The surface this binder covers on YbeY, an endoribonuclease from Bacillota, is a stretch of beta sheet where acidic and hydrophobic side chains sit side by side, bordered by a helix and loops. The binder is a helical minibinder of 78 residues. All structures and binding effects described here are computed, and none has been measured.

Target sequence: MDVLIDNRQDKIDIEVDIEEIVQKVCKECLIYENKSLNYEISISFVDNKEIKRLNGIYRGKDKPTDVLSFPMEDDDDTNNFEEKILLGDIVISAEKAMEQSKEYGHSFIREVAYLTAHSMFHLMGYDHMTEKEKQIMRQKEKDIMKKIKIFKNN

Starting binder: DQEEYLKRVRKYRFKILKKIKKIEEDEDDDEEDEEIKKFVKEALDYAIELFEEGEYKKSLYLLEELLYLIELYLKKKN

The predicted pose of the binder on its target:
């Protein structure tokens, strides 16, 4: 499993502990869904201005958001066992994550972990359009966050 | 076929970023490495801007050249 992190903003410090938790969350999400670790994930950290721009261009919405997820819709990658499959791209607003961490009373690292897990399940084909879907997604996210806390307590 | 172009652009972007990560993992404090990484990241950003402006073929051409360039650089180092 390869997680490539591209920090494209300078408003919030993205330190090694953030990079480590992001990689761990991606791994745990794949294991949770009984998937192999033969995947590649791109994660970009941007500011609110940039994520608003991307939301406009790719989603037709002229407003900021906390995260954007772009699944890769290519089956050909599954036929090459020596080449890892690009699962997709995740774009996180570091500014929005910091704002939300303060609003919810969580650490920044916890908020980034949550957004990463949320996005990973979206990349794997889960949605949250209905209340039932929202509850399923929320439970999966809770399960991942519990696994991360157990590891940190060691 | 803009969707096909986007799919290719995203795959090239990932390949290029993966090559940049290999340079970072060499544990060398090489000024040339830092210059190449900066140049490639900036050129990659420009290629994505070209795609977003509707210049799909120009974007892909630049991405192909960029991947070739960074692969050649890595081969020279090894």
């Amino acid at each position: 499993m390869d997680v490539l992190i591209d920090n494209r903003q300078d408003k919030i410090d993205i330190e090694v502990d953030i990079e480590e938790i992001v990689q761990k969350v991606c791994k745990e999400c794949l294991i949770y869904e009984n998937k192999s670790l033969n995947y590649e994930i791109s994660i970009s950290f941007v500011d609110n201005k940039e994520i608003k721009r991307l939301n406009g261009i790719y989603r037709g919405k002229d407003k900021p958001t906390d995260v954007l997820s772009f699944p890769m819709e290519d089956d050909d990658d599954t036929n090459n066992f020596e080449e890892k499959i690009l699962l997709g791209d995740i774009v996180i607003s570091a500014e929005k994550a910091m704002e939300q961490s303060k609003e919810y009373g969580h650490s920044f690292i916890r908020e980034v972990a949550y957004l990463t897990a949320h996005s990973m399940f979206h990349l794997m084909g889960y949605d949250h359009m209905t209340e039932k879907e929202k509850q399923i997604m929320r439970q999966k996210e809770k399960d991942i966050m519990k696994k991360i806390k157990i590891f940190k307590n060691n | 076929d803009q969707e096909e172009y986007l799919k290719r652009v995203r795959k090239y972007r990932f390949k290029i970023l993966k090559k940049i990560k290999k340079i970072e993992e060499d544990e060398d404090d090489d000024e040339e490495d830092e210059e190449i990484k900066k140049f490639v990241k900036e050129a990659l950003d420009y290629a994505i801007e070209l795609f977003e402006e509707g210049e799909y073929k120009k974007s892909l051409y630049l991405l192909e050249e960029l991947l070739y360039l960074i692969e050649l650089y890595l081969k020279k180092k090894n």

At the start, the binder's first helix lays R10, R13, F14, K18 and K21 along the sheet and a neighbouring loop. Its second helix pairs D45 with target R8 and E52 with target R53. Each round modifies the working design, meaning the best one so far.

Round 1 combines R10V in the first helix with F51L in the second, and predicted affinity decreases sharply. Binder R10 hydrogen-bonds to the backbone of target F70 and P71, rests against F70 and M72, and forms a salt bridge with D89. Binder F51 only grazes target Y58. The variant has no reliable bound model. Valine's lack of reach and charge is the likelier cause, though the substitutions are not separated.

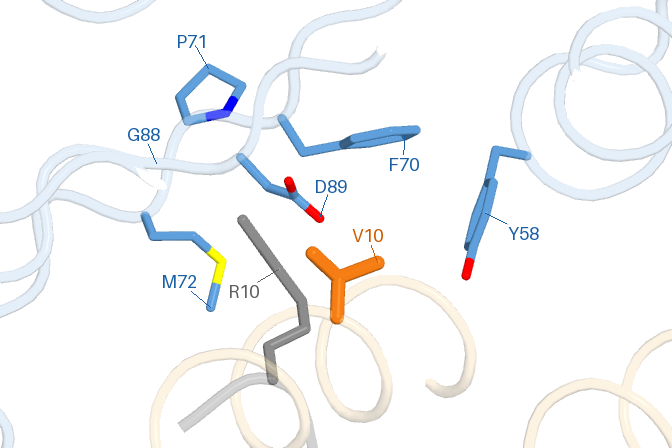
R10V near target F70, P71, M72 and D89, with the old side chain gray, the new one orange and target residues blue. Throughout, dashed lines are the polar contacts of just the one model drawn; the text follows the consensus of the predictions, so the two can differ.

Round 2 tries K21L with D45E and ranks far worse. Binder K21 lies against target L4, while binder D45 pairs with target R8. In principle leucine could keep the packing and glutamate the salt bridge, so these contacts do not explain why the variant cannot be placed with confidence.

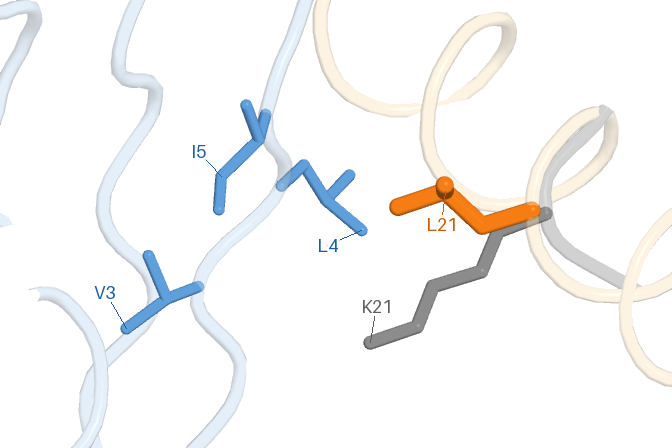
K21L, overlaid on the earlier pose, beside target V3, L4 and I5.

In round 3, R10F and K11H are predicted to diminish binding. Phenylalanine could still touch target F70 and M72, but it cannot supply arginine's hydrogen bonds or its charge for target D89. Histidine, usually neutral, is a poor stand-in for the salt bridge from binder K11 to target D77. Either loss could matter, and the binding mode becomes uncertain.

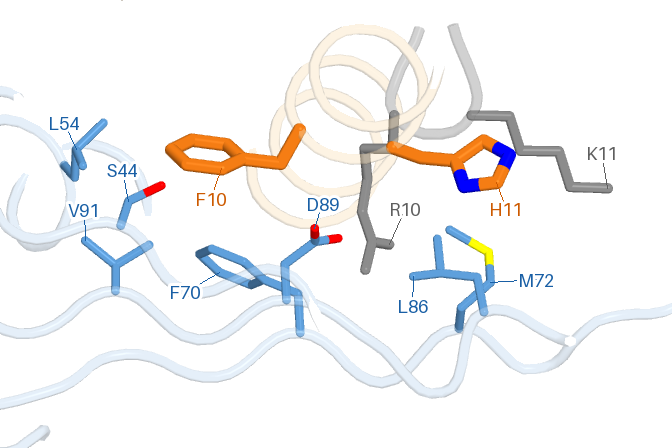
R10F and K11H with target F70, M72, L86 and D89.

Round 4 brings K11F and R13L, and the design ranks far worse. Binder R13 bridges the target acids D6 and D89 and hydrogen-bonds to S42 and S44. Leucine would leave that polar patch without a partner, and phenylalanine gives up the pairing with target D77. No dependable complex emerges, so this explanation rests on the old contacts.

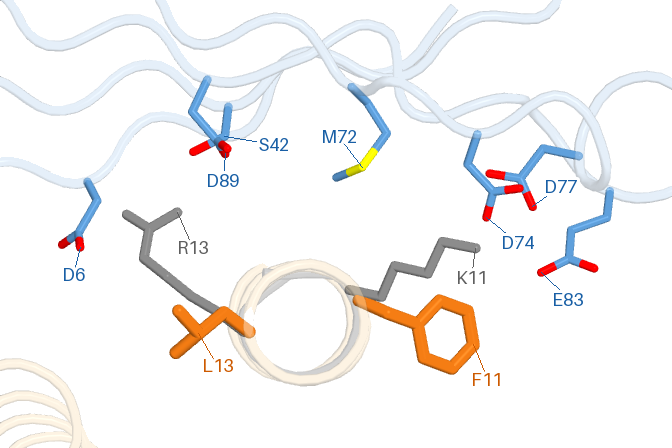
K11F and R13L, overlaid on the earlier pose, with target D6, S42, D77 and D89.

Round 5 makes the single substitution K18R, and predicted affinity increases. The lysine pairs with target D2 and E40 and touches L4, whereas the arginine keeps only the E40 salt bridge. One helical turn away, however, binder F14 gains contact with target M72, G88 and D89. My inference is that arginine lets the helix settle with this ring more snugly seated. K18R enters the working design.

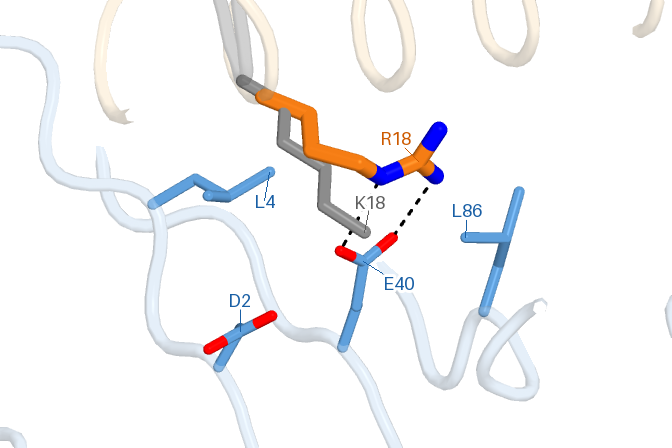
K18R beside target D2, L4, E40 and L86.

Round 6 pairs L17F with R18W, giving a large decrease in predicted affinity. Binder L17 sits against target L4 and D6, and binder R18 pairs with target E40. Two bulky rings here may crowd the sheet, and tryptophan also removes the charge. The variant has no trustworthy pose to distinguish these possibilities.

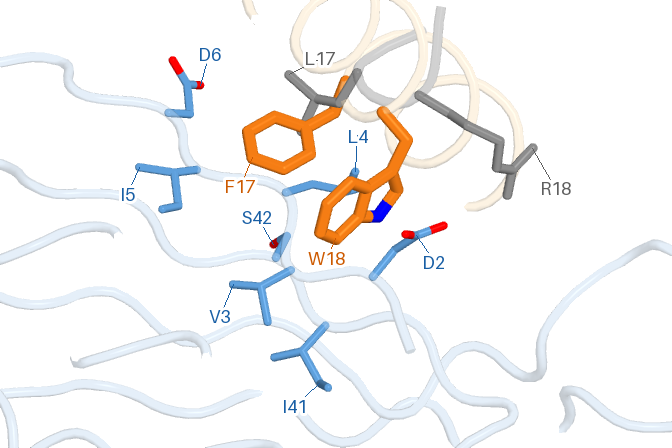
L17F and R18W, overlaid on the earlier pose, near target D2, L4, D6 and S42.

Round 7 tests R13F alone, which ranks far worse. A phenyl ring can replace neither the salt bridges to target D6 and D89 nor the hydrogen bonds to S42 and S44, and the model no longer settles on a complex. This suggests that losing binder R13 could also have been enough to account for round 4.

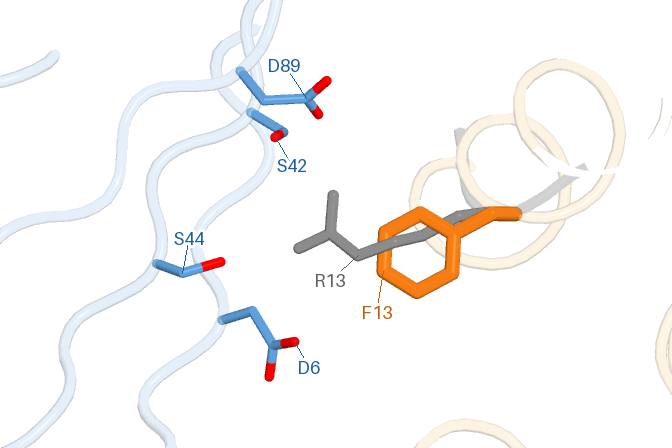
R13F, overlaid on the earlier pose, among target D6, S42, S44 and D89.

In round 8, F14R and L17Q are predicted to diminish binding greatly. Binder F14 nestles among target L4, E40, I41, S42, M72, L86, G88 and D89. Despite the nearby acids, arginine probably fits this partly greasy site poorly, while glutamine makes the neighbouring contact with target L4 more polar. The new side chains cannot be located reliably.

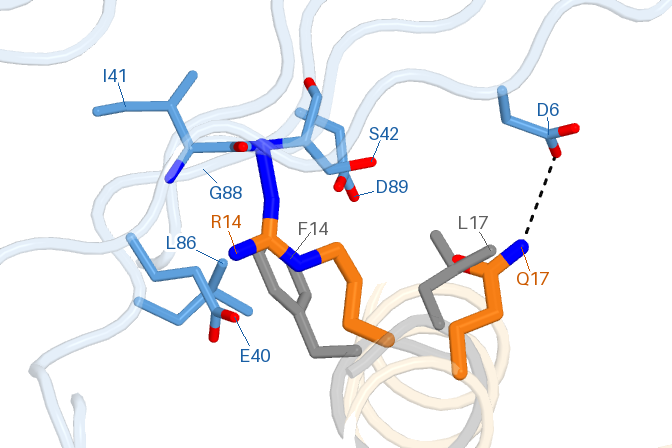
F14R and L17Q with target D6, E40, S42, L86 and D89.

Round 9 introduces R13K and D45K, and predicted affinity decreases steeply. Lysine at binder position 13 keeps the charge but lacks the broad guanidinium group that can engage several partners at once. At position 45, it would relieve a like-charge approach to target D6 but turn the attraction to target R8 into repulsion. Either change could explain the absence of a convincing complex.

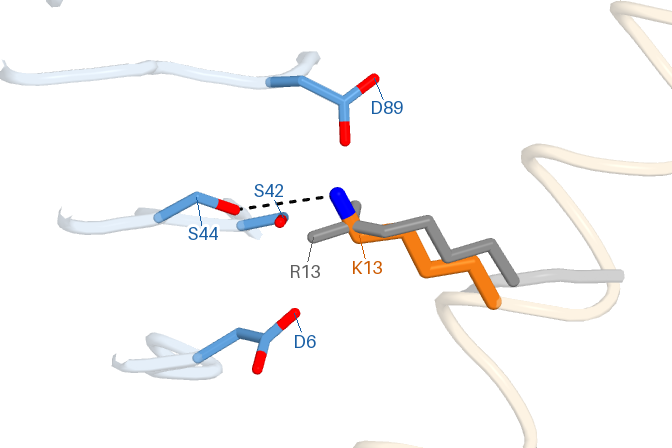
R13K among target D6, S42, S44 and D89.

Round 10, with K7R and K21F, ranks far worse. In the working design, binder K7 pairs with target D74, and binder K21 now pairs with target D2 as well as touching L4. Arginine could preserve the first salt bridge, but phenylalanine must give up the second. That makes K21F the more natural suspect, although the bound arrangement is unresolved.

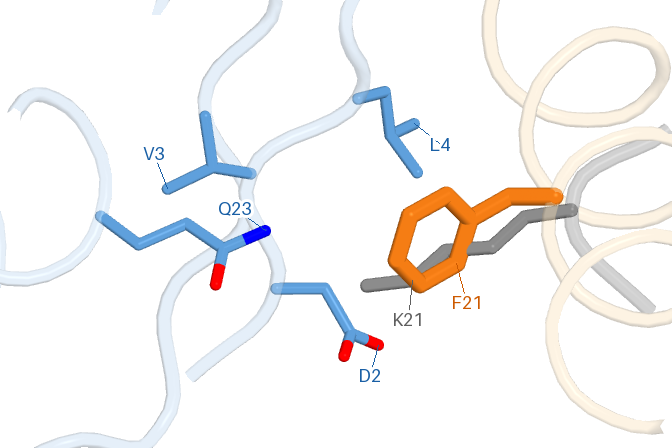
K21F, overlaid on the earlier pose, near target D2, V3 and L4.

Round 11 combines K22E in the first helix with D30E in the second, and the design ranks better. Neither position touches the target consistently, before or after, and binder K21 loses its packing against target L4. The contacts therefore do not explain the gain. Both substitutions join K18R in the working design.

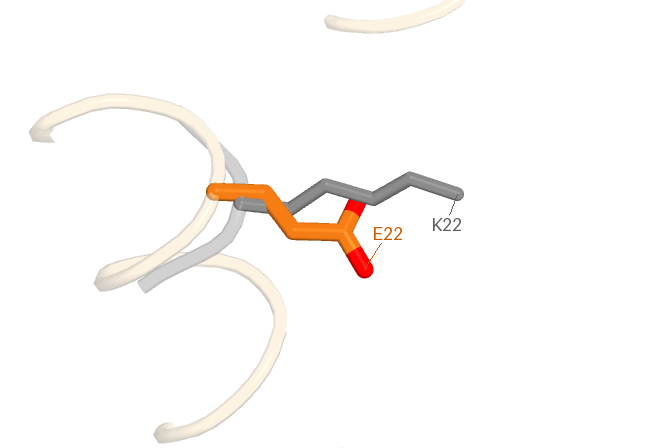
K22E, with no target residue close enough to be drawn.

Round 12 makes only R10K, which is predicted to diminish binding severely. The charge is unchanged, yet no well-defined complex remains. Lysine presumably cannot hold the backbone of target F70 and P71 while also pairing with D89, as arginine does. Together with the valine and phenylalanine variants, this points to a need for arginine's particular hydrogen-bonding geometry.

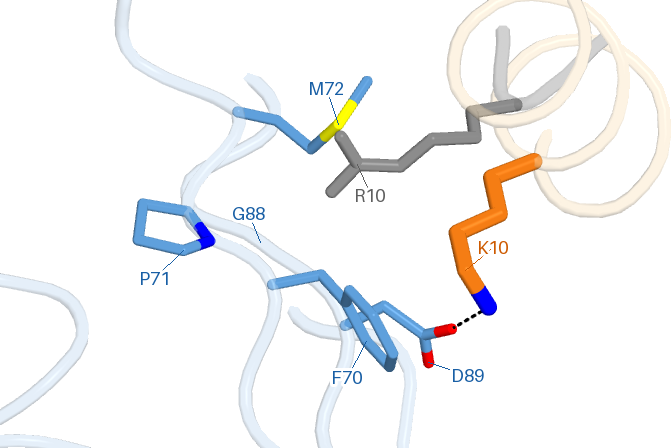
R10K beside target F70, P71, M72 and D89.

Round 13 revisits F14R, this time with F51Q, and ranks far worse. The substitutions remove the binder's ring from the site around target L4, M72 and L86, along with the ring that brushes target Y58. Both F14R variants lack a credible pose, which implicates their shared substitution without isolating it.

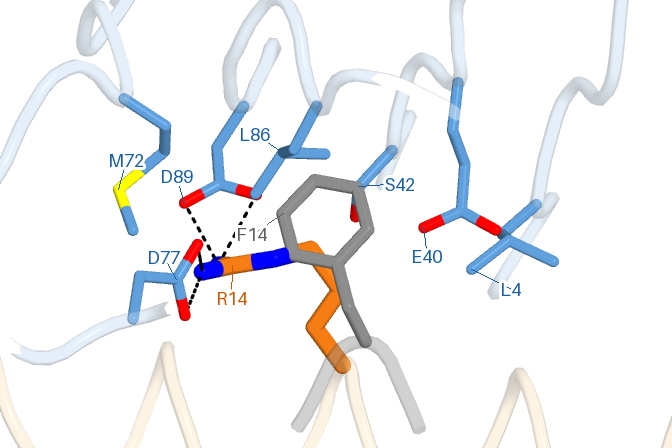
F14R with target L4, E40, M72, L86 and D89.

In round 14, L6F and D45L are predicted to boost binding. Binder L6 touches target Y58 in the starting design but has no stable contact by this stage. The larger phenylalanine reaches both Y58 and F70, giving those target rings an aromatic partner. Binder L45 trades the salt bridge with target R8 for packing against it, and removes a negative charge from beside target D6. Either substitution could be responsible, and both are carried forward.

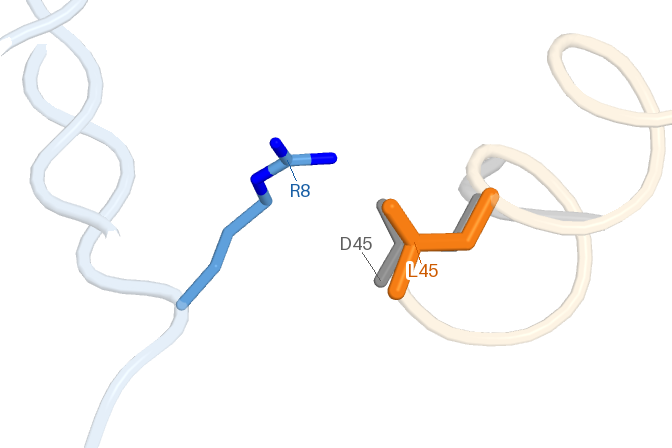
D45L beside target R8.

Round 15 tries R10I with F14Y, and predicted affinity decreases by a wide margin. Isoleucine cannot reproduce the polar contacts with target F70, P71 and D89. Tyrosine adds a hydroxyl to a ring already closely surrounded by target L4, M72, L86 and their neighbours. The pose becomes unreliable, but since losing binder R10 may suffice, this says little about tyrosine itself.

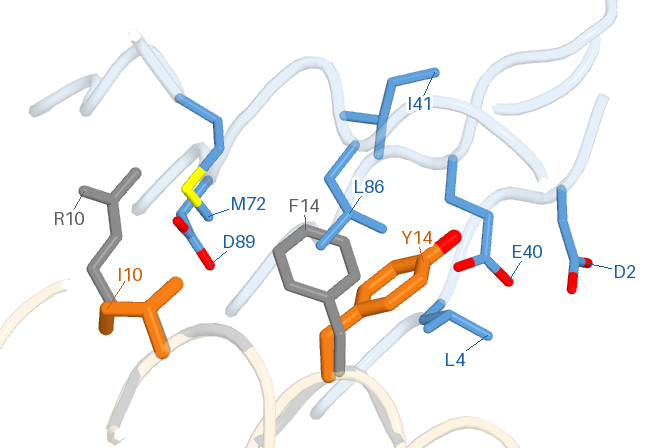
R10I and F14Y, overlaid on the earlier pose, near target L4, E40, M72 and D89.

Round 16 makes R18Y on its own and ranks far worse. Tyrosine cannot form the salt bridge to target E40, and the binder finds no clear placement. Like the tryptophan variant, this fits a preference for a flexible, positive side chain at binder position 18.

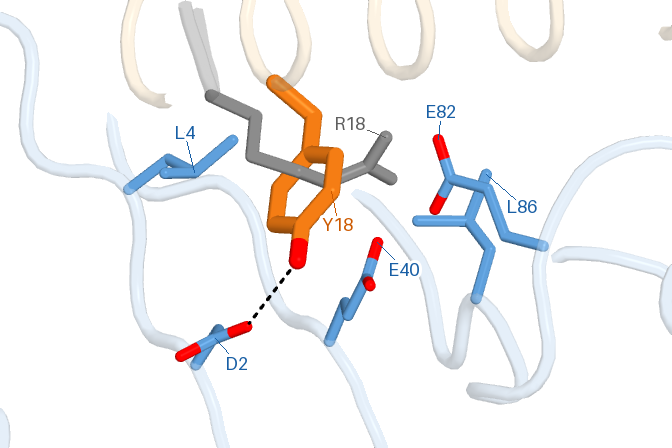
R18Y near target D2, L4, E40 and L86.

The best design overall is the one from round 14, carrying L6F, K18R, K22E, D30E and D45L. It ranks far better than the start, and its interface is predicted with confidence.

Final binder: DQEEYFKRVRKYRFKILRKIKEIEEDEDDEEEDEEIKKFVKEALLYAIELFEEGEYKKSLYLLEELLYLIELYLKKKN

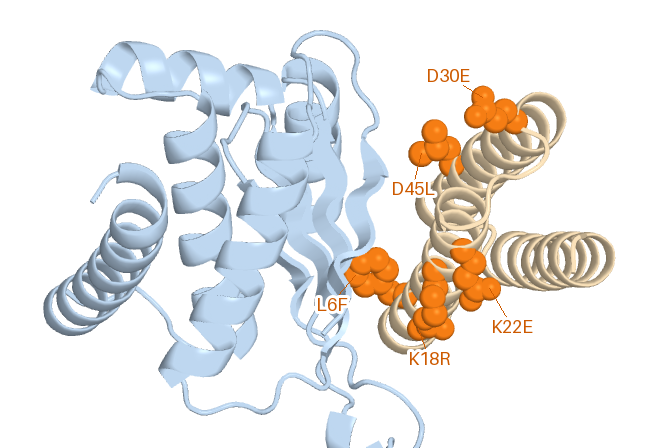
The whole final complex, with the target pale blue, the binder pale orange and the side chains that differ from the start as orange spheres.

For this target, the predictions favor a helix that presents two arginines and a phenylalanine close together. Binder R10 ties the backbone of target F70 and P71 to D89, binder R13 serves target D6, S42, S44 and D89, and binder F14 fills the site around target L4, M72 and L86. Single substitutions support both arginines, while the case for F14 rests on its contacts and on paired changes. Further along, binder position 18 does best with arginine facing target E40, with binder L17 covering target L4 and binder K21 pairing with target D2.

At the edges, the predictions favor an aromatic ring at binder position 6, against target Y58 and F70, together with leucine at 45, against target R8. Binder F51 and E52 also meet target Y58, and E52, which is never varied, pairs with target R53. The changes to avoid are replacing the central arginines, even with lysine at position 10, putting a charge in place of F14, and placing aromatic rings where binder positions 13, 18 and probably 21 face the target's acids.